User: The target is a bacterial virulence factor domain-containing protein: MAQVRIMYWKDIPYGVRASDEGGRVSRQLPPEFQEAVDAAAMAEGATSQEDYQAGLSWGPPQERLGPPAAAADAVVAEIVAAYPQERLDTLARRRVE

The starting minibinder, our first template, is: SKEETIREIKRYIRRIAEVRGNKEEVRALLRELEYLIFEYPDDPEFVAFQARRFRIIIRLRSQ

Backbone model:
Amino acid sequence: MAQVRIMYWKDIPYGVRASDEGGRVSRQLPPEFQEAVDAAAMAEGATSQEDYQAGLSWGPPQERLGPPAAAADAVVAEIVAAYPQERLDTLARRRVE
Amino acid sequence: SKEETIREIKRYIRRIAEVRGNKEEVRALLRELEYLIFEYPDDPEFVAFQARRFRIIIRLRSQ
Repeated sequence: MAQVRIMYWKDIPYGVRASDEGGRVSRQLPPEFQEAVDAAAMAEGATSQEDYQAGLSWGPPQERLGPPAAAADAVVAEIVAAYPQERLDTLARRRVE
Repeated sequence: SKEETIREIKRYIRRIAEVRGNKEEVRALLRELEYLIFEYPDDPEFVAFQARRFRIIIRLRSQ
């Protein structure tokens, strides 16, 4: 069993970390996710070290079968499927209003 | 290693300062910089580099 957590910048997924007693794996999401975080942070003026750090958070732990690498890859695939570019664009622009 | 990544980040920041009049070259360097920063995304020193990256982007846009 591996424990998986998603890192978010506010409501945008930013990264994935999975671990078990034997090790830990981190996974970078595809570049459109960081691009969305950049856009959101700049639109909100949250670009100082303090303000940017305040937006970072870990989501709840999830239990997954298999080693950490496979668990992390599965969660990354699910995130990519749940956040097509249109959704990322909406999340990044919601702060501009 | 984390220390090696920090050295590379600092190298990229220096090169951005050297070529700041060339918007396209700065944008290319910023893309490489963001990949390096992401290797340790919740480390406080790397969060500081992210804030610096944002300031560079904002300056570039104001040209």

Advisor: All structures and binding changes here come from computed predictions of each mutant's interface, not from measurements.

User: Does binding rise after the binder replacement V47Q?

Advisor: No, predicted binding falls sharply. Val47, in the binder's third helix, rests against target Gln53, and the mutant has no reliable placement. A longer, polar side chain may fit poorly there.

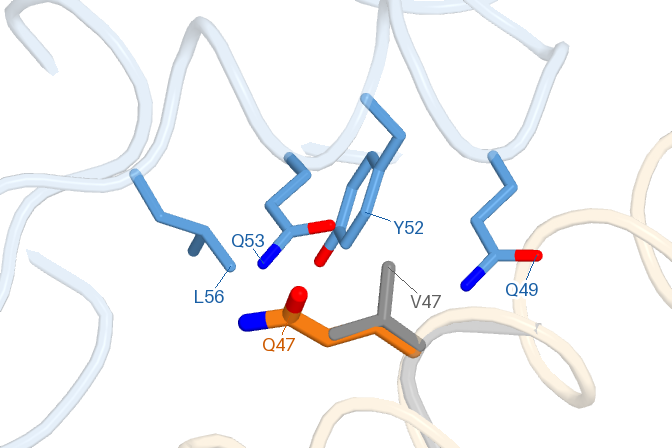
V47Q overlaid on the template's pose near target Gln49, Tyr52 and Gln53, with the old side chain gray, the new orange and target residues blue. Dashes in these pictures mark polar contacts in a single prediction; the description keeps to bonds found in a majority of the models.

User: Would swapping the template for the Q50L, A51I mutant improve our hit?

Advisor: No, a large setback is predicted. Binder Gln50 hydrogen-bonds to target Tyr14 and lies against Tyr52, while binder Ala51 meets target Ser48 and Gln49. The mutant cannot be placed with confidence, and either replacement could be responsible.

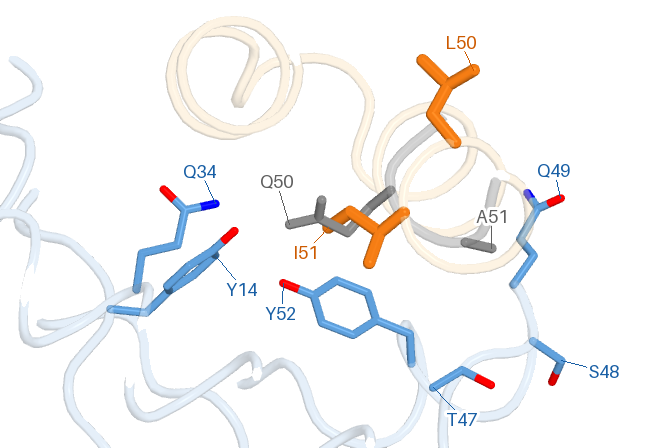
Q50L and A51I overlaid near target Tyr14, Ser48, Gln49 and Tyr52.

User: If we introduce R53P, should the binder improve?

Advisor: No, expect a steep decline. Binder Arg53 forms a salt bridge with target Asp38. Proline removes the charge and tends to break helices, either of which could explain why no dependable complex emerges.

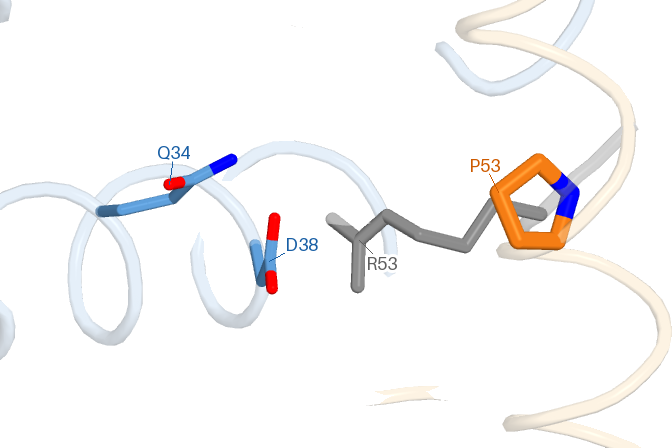
R53P overlaid near target Gln34 and Asp38.

User: Determine whether binding rises after P41V.

Advisor: No, it is predicted to fall. Both residues touch target Met7 from the loop before the third helix. However, binder Phe38 trades target Gln28 for Val16, and binder Ile57 loses target Met42. Proline's rigidity may help position the flanking helices.

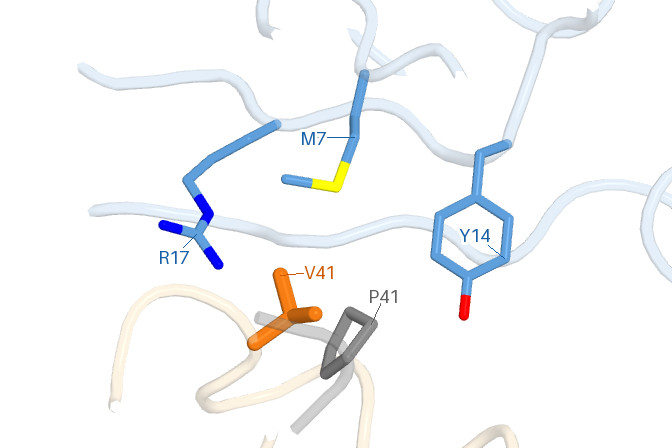
P41V beside target Met7, Tyr14 and Arg17.

User: Would the R61E mutant improve on the template?

Advisor: No, it is a predicted setback. Binder Arg61 leans on target Met42, and the mutant's placement is uncertain. Glutamate is shorter, and its negative charge may be unwelcome along the target helix carrying Asp38.

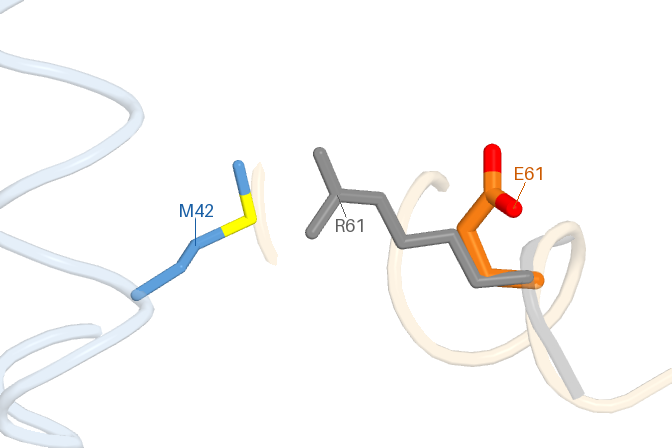
R61E overlaid near target Met42.

User: Should we expect an improvement from Q50W?

Advisor: No, expect a large decline. Binder Gln50 sits against target Tyr14 and Tyr52, whereas tryptophan yields no convincing arrangement. Its double ring is probably too bulky for that space.

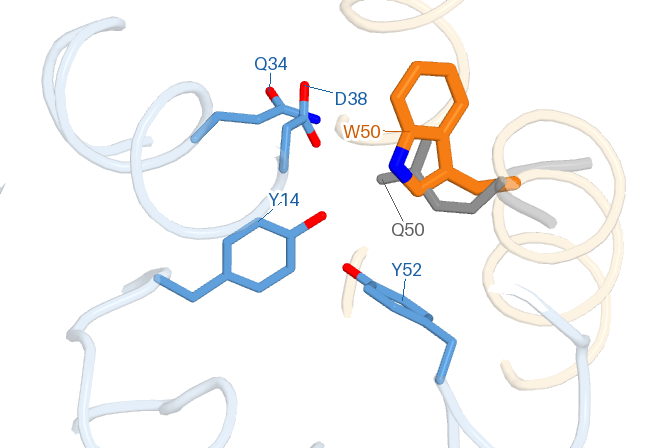
Q50W overlaid near target Tyr14, Asp38 and Tyr52.

User: Does binding rise after A48L?

Advisor: No, modelled binding drops steeply. Binder Ala48 nestles against target Gln49, and leucine leaves the binding geometry unresolved. The third helix may pass too close to accommodate it.

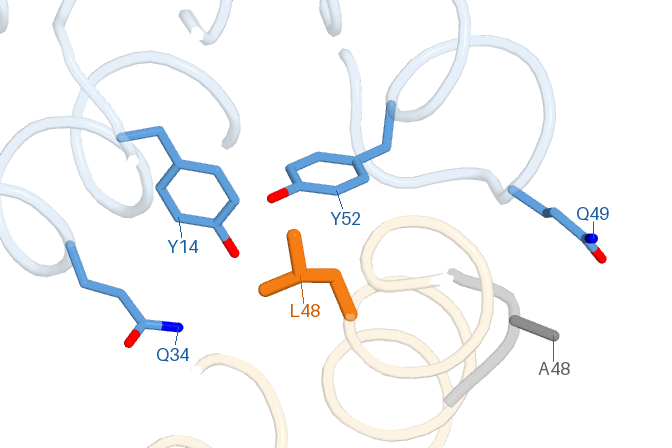
A48L overlaid near target Gln49 and Tyr52.

User: Would swapping in the A48S, I57M mutant improve our hit?

Advisor: No, the prediction is a lateral change, so the template stays. Binder Ser48 adds backbone and side-chain hydrogen bonds with target Gln49. Binder Met57 gives up isoleucine's contact with target Met42 and only grazes Asp38. A gain and a loss may cancel, though neither is isolated.

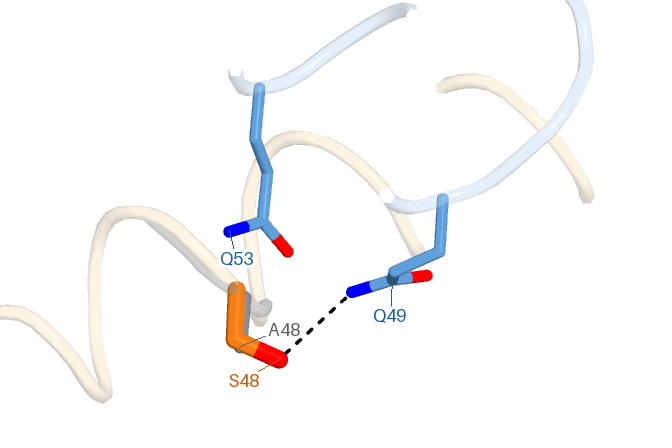
A48S near target Gln49 and Gln53, with the old binder overlaid on the new pose.

User: If we introduce E34A and D42S, should the binder improve?

Advisor: Yes, improvement is expected, and this mutant becomes the template. In the binder's second helix, Ala34 keeps the contact with target Gln34 while removing a negative charge near target Asp38. In the loop, Ser42 gives up a salt bridge to target Arg17 and only brushes Met7, Gln53 and Trp58. Hydrogen bonds also appear from binder Tyr35 and Gln50 to target Gln28 and Tyr52, respectively. Relief of repulsion is plausible, but the credit belongs to the pair.

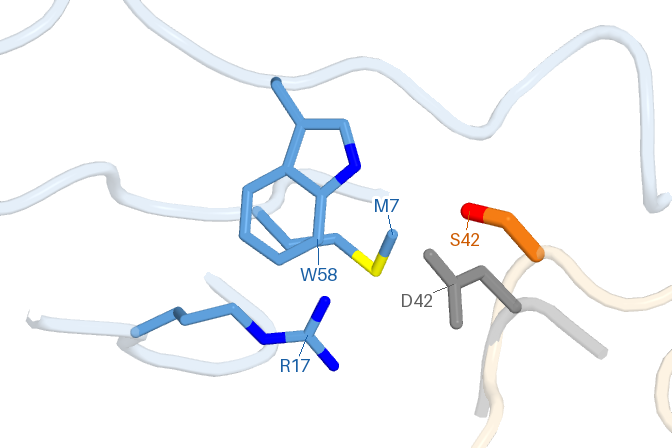
D42S beside target Met7, Arg17 and Trp58.

User: Determine whether binding rises after Y35H with P44N.

Advisor: No, computed binding falls sharply. Binder Tyr35 lies against target Gln28 with a backbone hydrogen bond, and binder Pro44 has a backbone bond to target Gln49. The mutant has no trustworthy placement. Lost packing or a looser start to the third helix could be responsible.

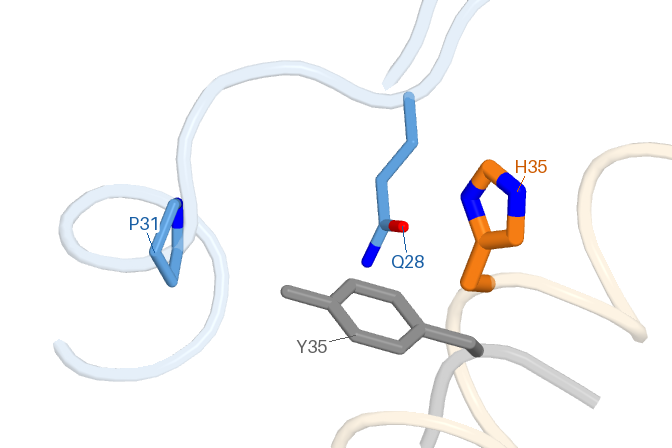
Y35H beside target Gln28 and Pro31.

User: Would the E8L mutant be an improvement?

Advisor: No, it is predicted to be a sideways move and is not kept. Position 8 lies in the binder's first helix, where neither residue makes lasting contact with the target.

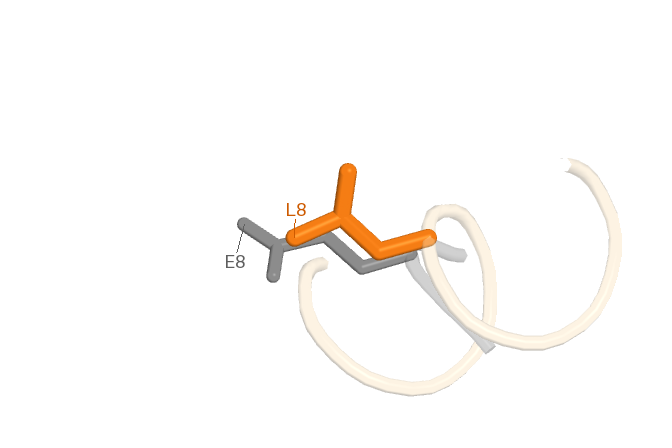
E8L, with no target residue close enough to draw.

User: Should we expect A51Y to help?

Advisor: No, expect a decline. Binder Ala51 touches target Gln49, and tyrosine adds Ser48, Tyr52 and a hydrogen bond to the Thr47 backbone. Yet binder Val47 loses target Gln49 and Tyr52, and binder Ala34 loses target Gln34. The ring may win its contacts by shifting the rest of the binder.

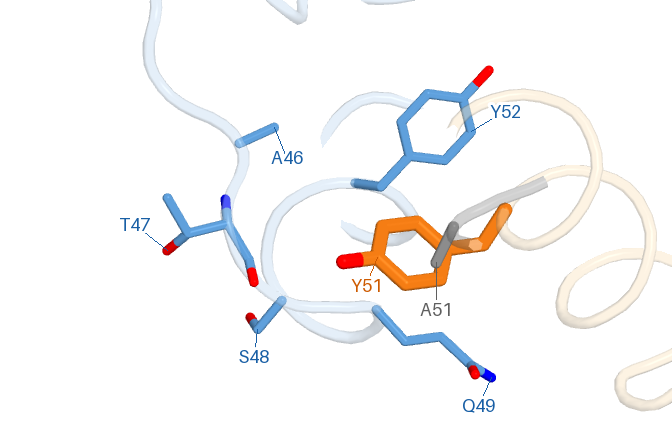
A51Y beside target Thr47, Ser48, Gln49 and Tyr52.

User: Does binding rise after Q50G?

Advisor: No, predicted binding stays flat, and the template keeps Gln50. Glycine loses the hydrogen bonds to target Tyr14 and Tyr52, while other contacts rearrange, with binder Arg31 reaching target Gln34. Those bonds seem dispensable, so the position appears more sensitive to bulk than to an empty space.

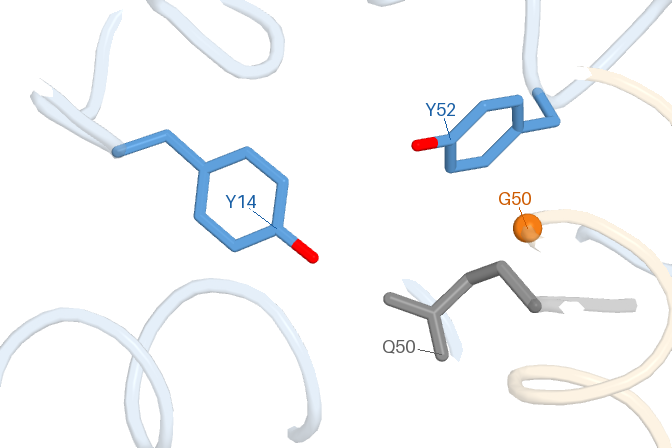
Q50G beside target Tyr14 and Tyr52.

User: Would swapping the template for the S42V mutant improve it?

Advisor: No, a major setback is predicted, with no settled binding mode. Binder Ser42 only skims target Met7, Gln53 and Trp58, so contacts explain little. Branched valine may disfavor the loop's shape.

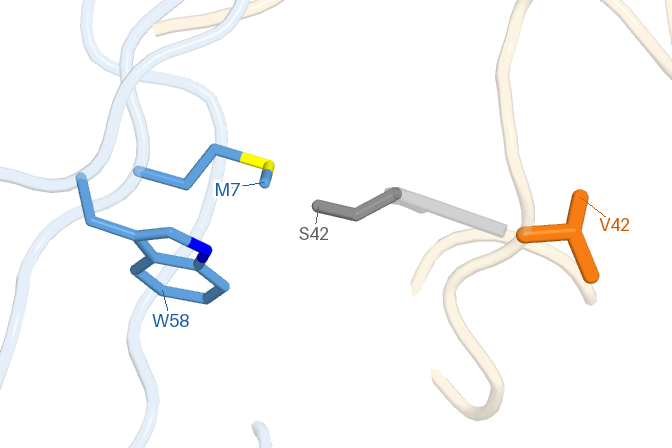
S42V overlaid near target Met7 and Trp58.

User: If we introduce Y35Q and I57Y, should the binder improve?

Advisor: No, expect a decline. Binder Gln35 hardly reaches target Gln28, losing tyrosine's packing and backbone bond. Binder Tyr57 keeps target Met42 and adds Asp38. The loss at position 35 may outweigh that gain, but the two effects cannot be separated.

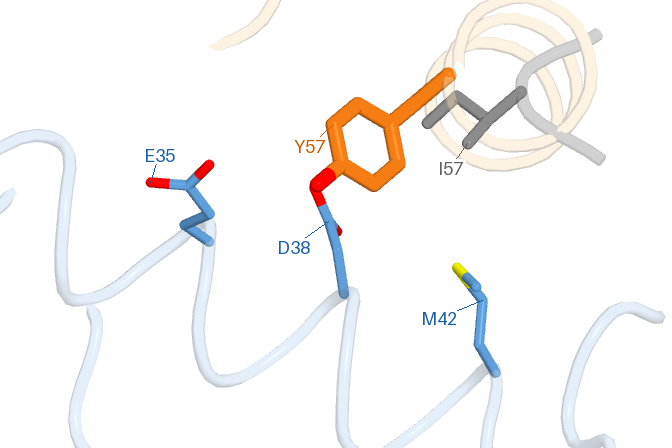
I57Y beside target Glu35, Asp38 and Met42.

User: Determine whether binding rises after F54L.

Advisor: Yes, predicted binding rises, and this mutant becomes the template. Binder Leu54 retains phenylalanine's contacts with target Asp38, Met42, Thr47 and Tyr52, dropping Ala41. Among other shifts, binder Ser42 gains a backbone hydrogen bond with target Gln53, and binder Ala48 meets target Gln49. A smaller hydrophobic side chain may let the helix seat better while still filling this pocket.

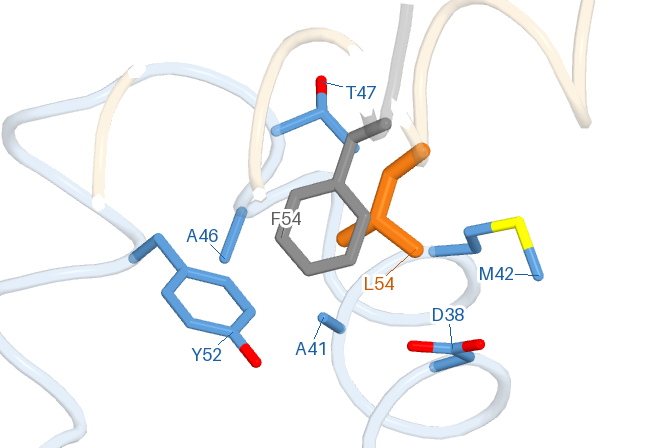
F54L among target Asp38, Ala41, Met42, Thr47 and Tyr52.

User: Would the I58W mutant improve our hit?

Advisor: No, it is a modelled setback. Binder Ile58 presses against target Met42, which tryptophan scarcely contacts. Binder Leu54 also loses Met42, and binder Ser42 loses its bond to target Gln53, suggesting that the large ring unseats the helix.

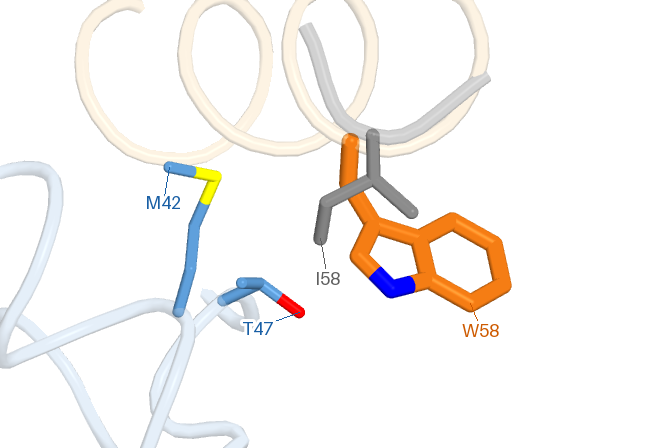
I58W beside target Met42 and Thr47.

User: If we introduce L54A, should the binder improve?

Advisor: No, expect a large decline. Binder Leu54 fills the space among target Asp38, Met42, Thr47 and Tyr52, and alanine gives no reliable complex. A methyl group probably leaves too much of the pocket empty.

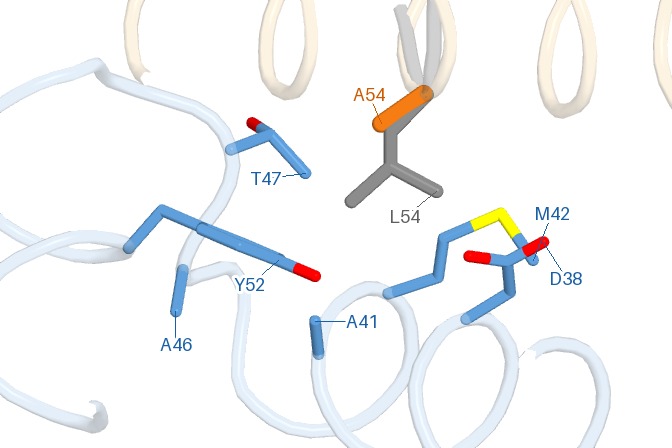
L54A overlaid among target Asp38, Met42, Thr47 and Tyr52.

User: Which design ranks highest overall?

Advisor: The template carrying E34A, D42S and F54L, which has a confidently modelled interface and is predicted to bind far better than the start: SKEETIREIKRYIRRIAEVRGNKEEVRALLRELAYLIFEYPSDPEFVAFQARRLRIIIRLRSQ

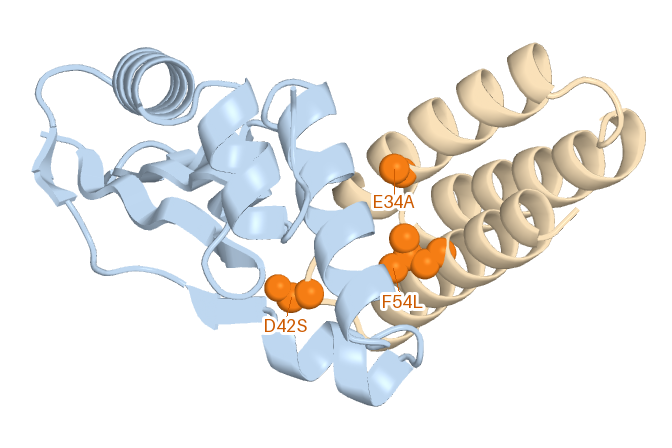
The final complex, with the target pale blue, the binder pale orange and the side chains changed by E34A, D42S and F54L as orange spheres.

User: What does this target want from a binder?

Advisor: The predictions favor a closely fitting third helix with a medium-sized hydrophobic residue at position 54, where leucine beats phenylalanine and alanine falls far short. Around it, they favor binder Val47 against target Gln53, small residues at 48 and 51, binder Arg53 paired with target Asp38, and binder Ile57 and Ile58 on target Met42. Position 50 accepts glutamine or glycine.

In the second helix and loop, they favor aromatic Tyr35 and Phe38 against target Gln28, proline at 41, and the neutral pair Ala34 and Ser42 over two acidic residues. They disfavor added bulk at binder positions 48, 50, 51 and 58, valine at 42, glutamine at 47, proline at 53 and glutamate at 61.